# Mutational analysis of a minibinder against a PIN family toxin

The target is a putative PIN family toxin component of a toxin-antitoxin system from Chromatiaceae.

Target sequence: MIVVLDTDVIVSAVVSPTGASRFLLHEIGVGRLPAAASVPLLLEYEAVLKRPETLDRAGGTLGDMDVILDQLAAVMQRAPIWYLWRPQLRDANDDMVLEAAANAAATHLVTFNIRDFKTAPSRFGIELCRPAEIARILRHE

Starting binder sequence: SIPEILEKYRKRLEKVGGIKELADFFLDFYLDVLEEYARLLKEGRAGELSEGEKEAIEVVIEVTRIILERNPQFKKPKARFDRLMREIN

In silico complex, binder last:
């Protein structure tokens, strides 16, 4: 199982100390859940995490976010990125997430925003999941 | 042991609140893993690690190096990492 996290999941994991998103971040960070992200996706993570409202919710500084982003980049940049198909979605940011998942040969795309992806992930053999669904799998494996 | 470190940090995650604490948490975890590996090497017990665990340790070294090189504010963790790399290499 290799996951790609939608940006909403990353934001939730950083701003909320409890819940399935934070649990997934922990499992990724300690090497129990393989996760991938492309450079464009990591740049989107940076942009959303450094928004003033996100910093306020997380209770941290830009420097604190840089440490987390450096960690994510170091862990997630091991997946190959060579998929060329675009666009499959109405939201350009959603296309970037699906592209990262397809290029990494991910098995799961993890998002709260299921409706915006529709059936596009299944065309690439990617299962669309909420954070809680992955967390349940990890706890029973 | 590595499994004991993993379980320790799984339990500690429930106590980690803000983003600053989370960053320290992961860095502490990585350094504790490397400390254990260094100890196993010194005791001639590195053979107890699976091939998968050895590969994971190589990733932990690389990740830790990247974080510390890009975040020079972590002076004590950097000193600990540099010492561990001398013991491992």
């Amino acid at each position: 199982m290799i996951v790609v996290l939608d940006t909403d999941v990353i934001v939730s994991a950083v701003v909320s100390p409890t819940g399935a998103s934070r649990f997934l971040l922990h499992e990724i960070g300690v090497g129990r859940l393989p996760a991938a992200a492309s450079v464009p996706l990591l740049l989107e993570y940076e942009a959303v995490l450094k928004r003033p409202e996100t910093l306020d919710r997380a209770g941290g500084t830009l420097g604190d976010m840089d440490v987390i982003l450096d960690q994510l980049a170091a862990v997630m940049q091991r997946a190959p990125i060579w998929y060329l198909w675009r666009p499959q979605l109405r939201d350009a940011n959603d296309d970037m997430v699906l592209e990262a998942a397809a290029n990494a040969a991910a098995t799961h795309l993890v998002t709260f925003n299921i409706r915006d992806f529709k059936t596009a992930p299944s065309r690439f053999g990617i299962e669309l999941c909420r954070p809680a669904e992955i967390a349940r799998i990890l706890r029973h494996e | 042991s590595i499994p004991e470190i993993l379980e320790k940090y799984r339990k500690r995650l429930e106590k980690v609140g803000g983003i600053k604490e989370l960053a320290d948490f992961f860095l502490d975890f990585y350094l504790d893993v490397l400390e254990e590996y260094a100890r196993l090497l010194k005791e001639g017990r590195a053979g107890e690690l699976s091939e998968g665990e050895k590969e994971a340790i190589e990733v932990v070294i690389e990740v830790t190096r990247i974080i510390l090189e890009r975040n020079p504010q972590f002076k004590k963790p950097k000193a600990r990492f540099d010492r561990l790399m001398r013991e491992i290499n």

All structures and effects on binding described here are computed, so they are plausible estimates rather than measurements.

## 1. A23→F

In the starting design, which serves as the first baseline, A23 on binder helix 2 rests against target V67 and I68. Mutation to phenylalanine is predicted to be strongly deleterious. The binder can no longer be placed reliably, probably because the ring is too large for the space between the helices.

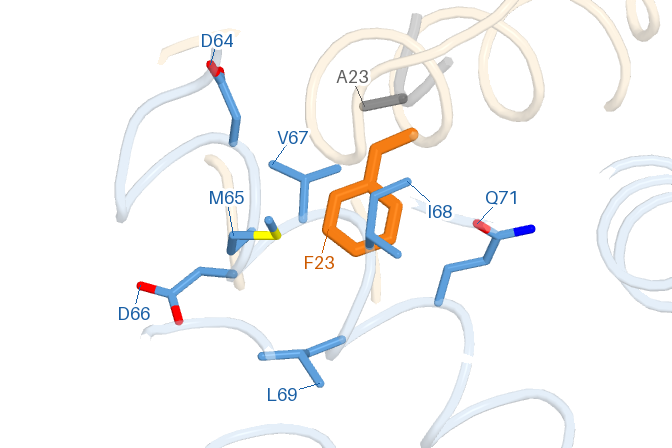
A23→F overlaid on the baseline pose near target D64, V67, I68 and Q71, with the old side chain gray, the new one orange and target residues blue. In every panel, a dashed line is a polar contact in that particular model; some don't hold up in repeat predictions, and the text doesn't count them.

## 2. I67→G

Binder I67, on helix 3, lies against target Q71. With glycine here, the design is a far poorer predicted binder and has no dependable bound arrangement. Removing the side chain likely leaves a cavity, and glycine may also destabilize the helix.

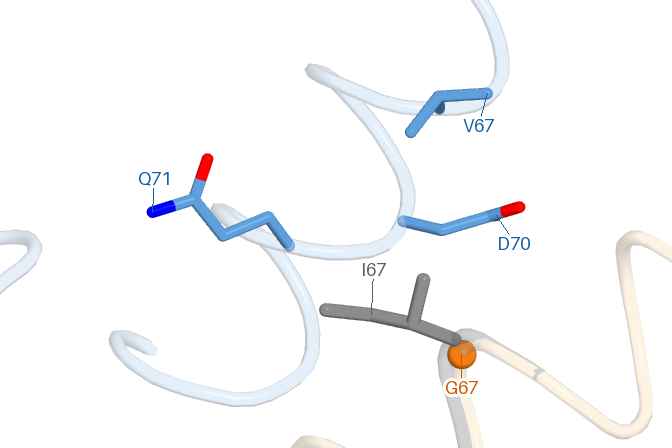
I67→G overlaid on the baseline pose, with target V67, D70 and Q71.

## 3. V63→T

One turn earlier on helix 3, V63 contacts target A74 and V75. Threonine is predicted to be deleterious, and the pose becomes uncertain. The two side chains are similar in shape, which suggests that the cost comes from bringing a hydroxyl onto a nonpolar patch.

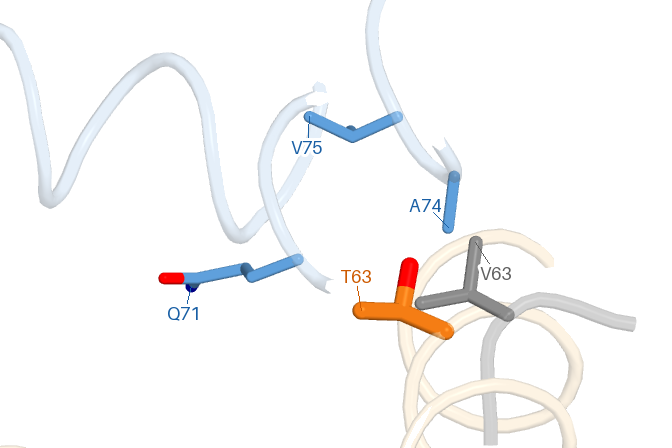
V63→T beside target Q71, A74 and V75.

## 4. F26→M

F26 on binder helix 2 spreads across target H26, G29, V30 and Q71. The methionine design is a much poorer predicted binder, with no well-defined position on the target. A narrow, flexible chain presumably cannot cover the surface that the flat ring occupies.

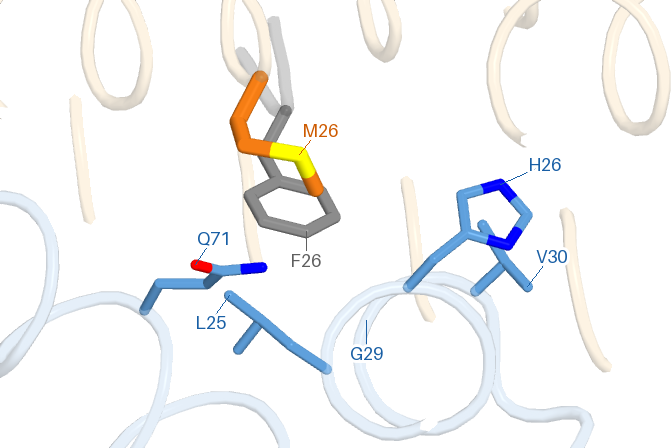
F26→M among target L25, H26, G29, V30 and Q71.

## 5. N71→D

In the loop after helix 3, binder N71 touches target V67 and hydrogen-bonds to target D70. Aspartate gives a poorer predicted binder, so the starting design remains the baseline. The new contacts cannot be assigned with confidence, but replacing a hydrogen-bond donor with a negative charge beside D70 is likely to cause repulsion.

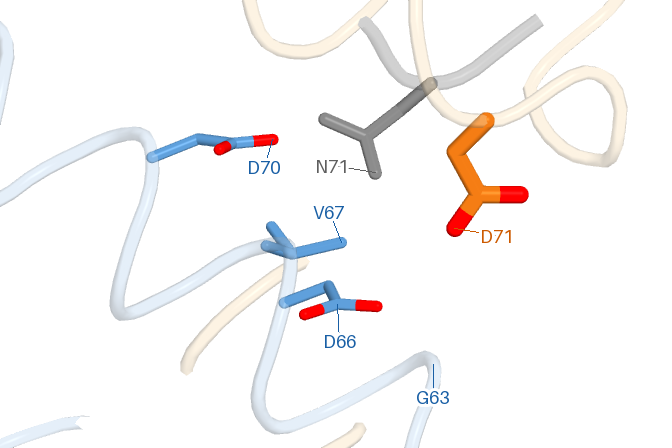
N71→D near target G63, D66, V67 and D70.

## 6. I19→L and F25→H

Both mutations lie on helix 2, where I19 contacts target V14, A58, G60, D64 and M65, and F25 only grazes target H26. The pair is predicted to be strongly beneficial, and this design becomes the baseline.

Binder H25 now lies against target H26 and hydrogen-bonds to it. L19 keeps its predecessor's contacts except V14, and binder R10 gains contact with target F23. The new hydrogen bond is a plausible source of the gain, although neither mutation is tested alone.

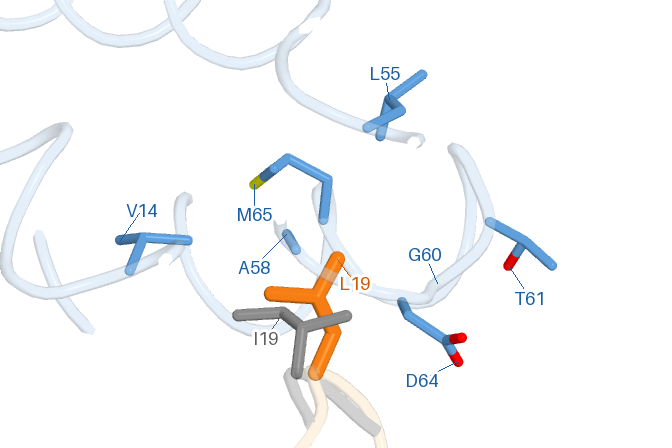
I19→L with target V14, A58, G60, D64 and M65.

## 7. A23→I

In the new baseline, A23 on helix 2 touches only target V67. Isoleucine makes the design a better predicted binder and is carried forward.

I23 reaches target D64, V67 and I68, and other contacts shift. Binder L6 gains a backbone hydrogen bond and E7 a salt bridge, both with target R32. Binder L19 trades target A58 and G60 for V14, while binder V16 loses a backbone hydrogen bond to target R22. Considered alongside design 1, this suggests a space that alanine underfills and phenylalanine overfills.

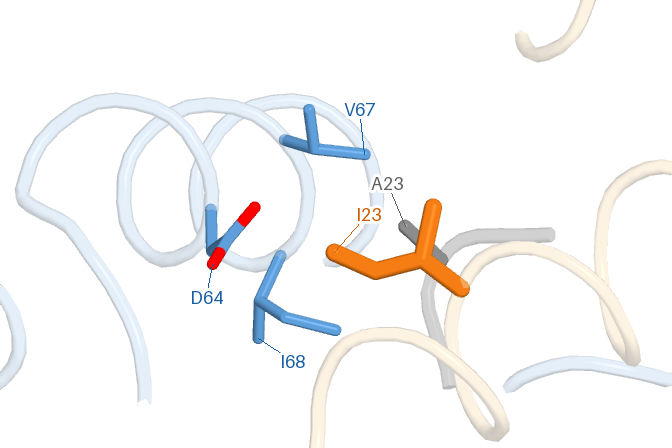
A23→I facing target D64, V67 and I68.

## 8. L22→K

Binder L22, on helix 2, leans on target R22. Lysine at this position is predicted to be highly deleterious, and no reliable complex emerges. The likely reason is that a positive charge replaces a hydrophobic side chain directly beside an arginine.

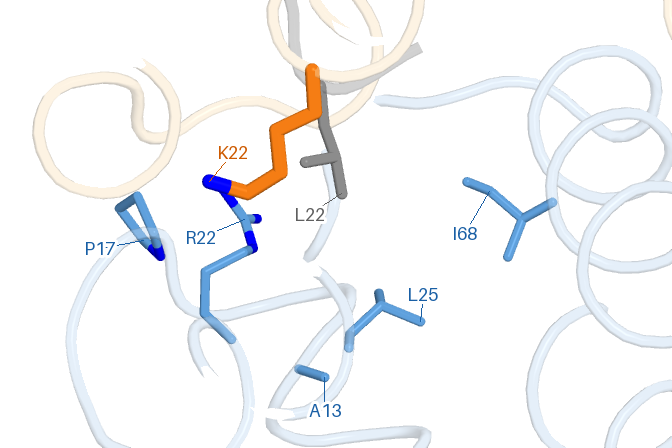
L22→K overlaid on the baseline pose near target R22, L25 and I68.

## 9. G17→S and I23→K

G17, in the loop before helix 2, makes a backbone hydrogen bond to target R22, while I23 contacts target D64, V67 and I68. The double mutant is a far poorer predicted binder whose placement is unresolved. Burying lysine against V67 and I68 may cost more than any attraction to D64 repays, but the effect of serine cannot be separated out.

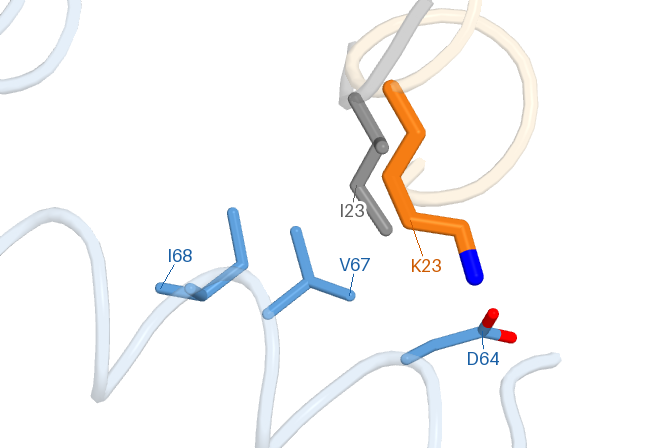
I23→K overlaid on the baseline pose, with target D64, V67 and I68.

## 10. A56→Y

A56 on helix 3 has no consistent contact with the target. Tyrosine is predicted to be beneficial and joins the baseline. Y56 rests on target V30 and hydrogen-bonds to its backbone, so the longer side chain appears to extend the interface across a gap that alanine cannot span.

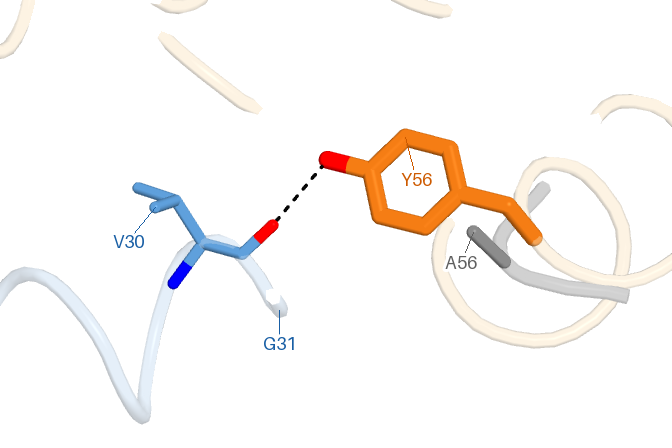
A56→Y next to target V30 and G31.

## 11. L13→N

On helix 1, L13 contacts target R22, F23 and H26. The mutation to asparagine is predicted to be neutral, and the baseline keeps leucine. N13 retains only H26, and binder V63 loses contact with target Q71. The leucine's additional packing therefore seems to contribute little.

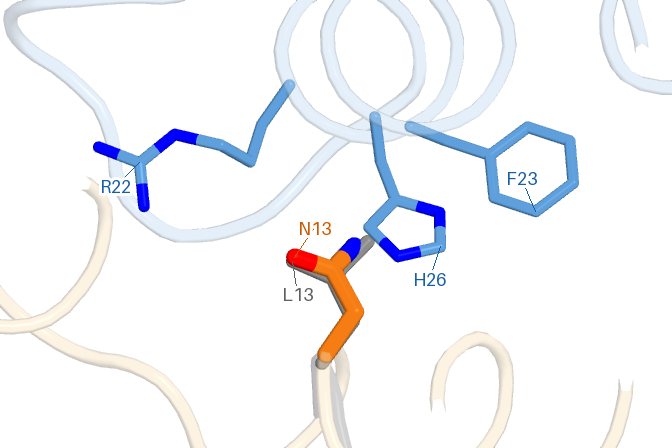
L13→N near target R22, F23 and H26.

## 12. L22→M and V63→N

L22 on helix 2 touches target R22, and V63 on helix 3 touches target Q71, A74 and V75. Mutating both yields a much poorer predicted binder.

M22 keeps R22 and adds target L25, whereas N63 retains only A74. Binder L13 also loses its packing against target R22, as does Y56 against target V30. Design 3 makes the polar residue at position 63 a likely cause, though methionine may share responsibility.

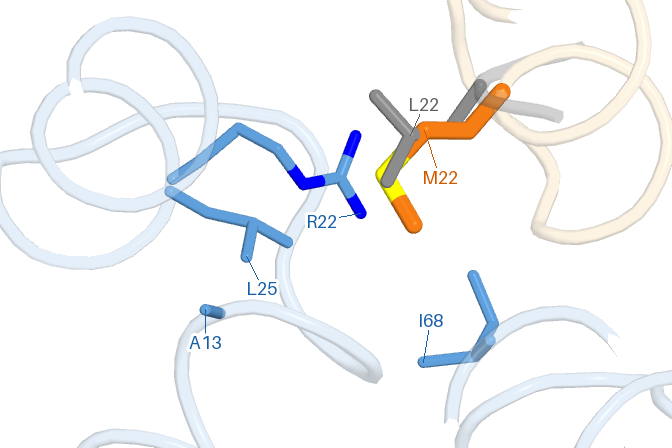
L22→M among target A13, R22, L25 and I68.

## 13. G17→M

Loop residue G17 engages target R22 through a backbone hydrogen bond. The methionine design is about as good a predicted binder as the baseline and is not adopted. The hydrogen bond persists, and binder V16 gains contact with target P17. An interaction made by the backbone can apparently tolerate an added side chain, which points toward lysine as the main problem in design 9.

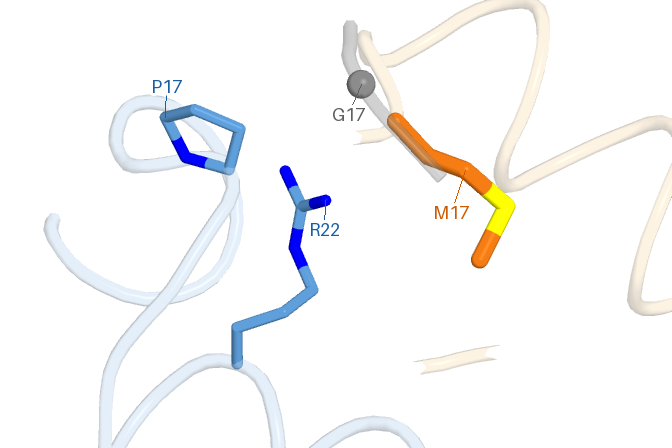
G17→M beside target P17 and R22.

## 14. R10→E and I66→Y

R10 on helix 1 forms a salt bridge with target E27 and contacts target F23 and R32, despite sharing the charge of R32. I66 on helix 3 only brushes target D70 and A74. Together the mutations are predicted to be deleterious.

E10 pairs with R32 but now sits near the like-charged E27, and Y66 settles against D70 and A74. Target R32 loses its hydrogen bond with binder L6 and its salt bridge with binder E7, while binder V63 loses target Q71. The charge reversal may disrupt more than it adds, although the tyrosine could also contribute.

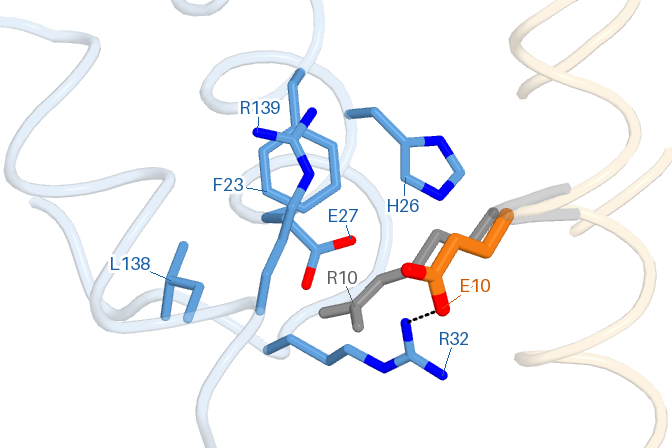
R10→E with target F23, H26, E27 and R32.

## 15. F26→W and I66→Y

F26 on helix 2 now covers target L25, H26, G29, V30 and Q71, whereas I66 has only marginal contact with target D70 and A74. This combination is predicted to be strongly deleterious.

W26 keeps L25, H26 and Q71 but exchanges G29 and V30 for target I68. Y66 again meets D70 and A74, binder L19 gains target A58, and binder V63 loses target Q71. The larger ring probably fits the phenylalanine site poorly, but I66→Y is never tested alone and its share is unknown.

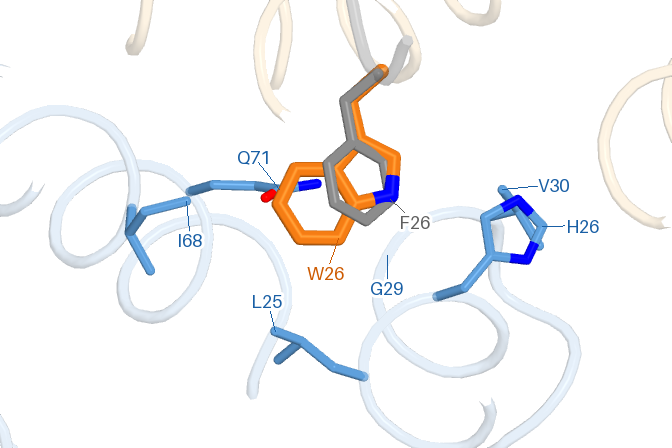
F26→W among target L25, H26, G29, V30, I68 and Q71.

## 16. L13→E and N71→H

L13 on helix 1 contacts target R22, F23 and H26, and loop residue N71 touches target V67 and hydrogen-bonds to target D70. The pair of mutations is predicted to be neutral, leaving the baseline unchanged.

E13 keeps only H26, as asparagine does in design 11. H71 preserves the V67 contact and the bond to D70 while also reaching target D66. Unlike aspartate, histidine can donate a hydrogen bond, which may explain why it is tolerated.

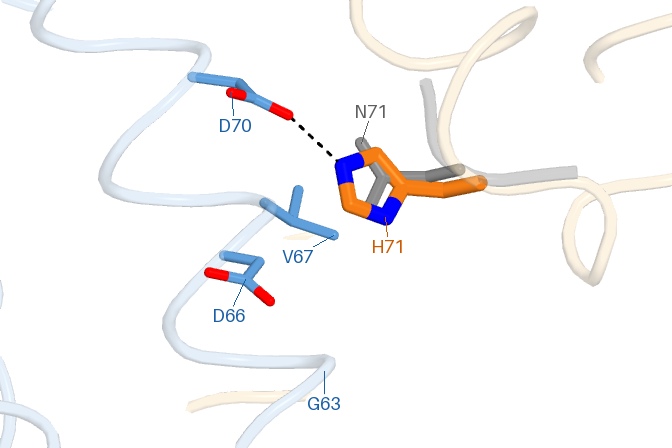
N71→H near target G63, D66, V67 and D70.

## 17. V63→H and I67→F

On neighboring turns of helix 3, V63 contacts target Q71, A74 and V75, and I67 contacts target Q71. The double mutant is a poorer predicted binder than the baseline.

H63 gives up the valine's packing for a hydrogen bond to the backbone of A74. F67 moves from Q71 to target V67, with which binder N71 loses contact. The bulkier pair seems to fit less closely around Q71, though their separate effects are unresolved.

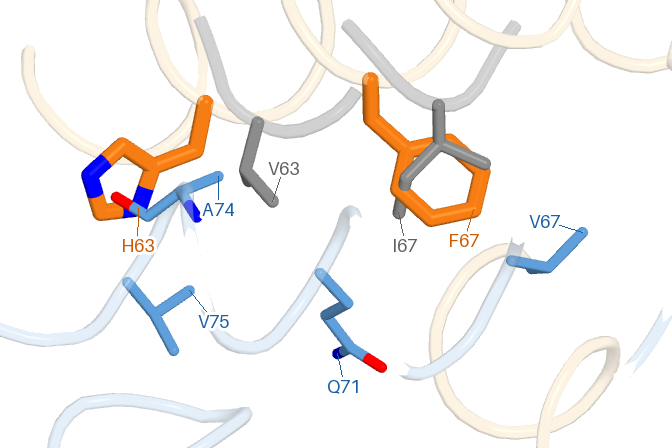
V63→H and I67→F facing target V67, Q71, A74 and V75.

## The final design and the preferences of the target

The best design overall is design 10, which carries I19→L, A23→I, F25→H and A56→Y and is a far better predicted binder than the starting design.

Final binder sequence: SIPEILEKYRKRLEKVGGLKELIDHFLDFYLDVLEEYARLLKEGRAGELSEGEKEYIEVVIEVTRIILERNPQFKKPKARFDRLMREIN

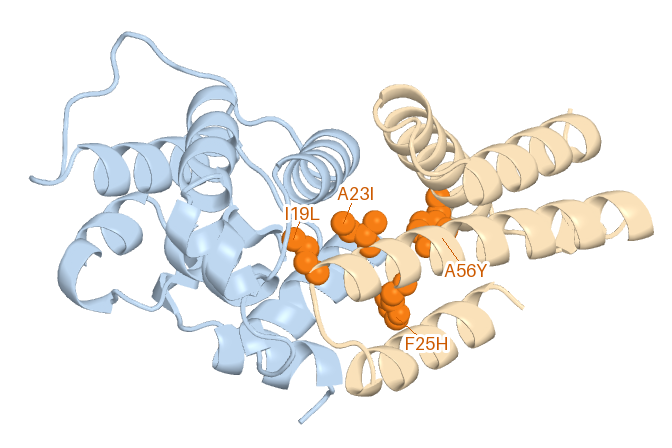
The final complex, with the target pale blue, the binder pale orange and side chains that differ from the start as orange spheres.

The predictions favor a closely fitted hydrophobic center on binder helices 2 and 3. It consists of leucine at 22 against target R22, isoleucine at 23 against target V67 and I68, and phenylalanine at 26 across target H26, G29 and V30. Valine at 63 and isoleucine at 67 complete it around target Q71, A74 and V75.

Around this center, the predictions favor side chains that match the target's polar groups. These include tyrosine at 56 for the backbone of target V30, a hydrogen-bond donor at 71 for target D70, and histidine at 25 for target H26, the last supported only together with leucine at 19. Arginine at 10 pairs with target E27 and is probably best retained. Binder Y30, K20 and R70 also make modelled polar contacts, with target Q71, D64 and D70 respectively, but their importance is untested. Positions 13 and 17 appear more permissive.

The changes to avoid, according to the predictions, are lysine at 22 and probably at 23, phenylalanine at 23, polar residues at 63, glycine at 67 and a negative charge at 71. At position 26, neither the slimmer methionine nor, on less direct evidence, the larger tryptophan is expected to substitute for phenylalanine.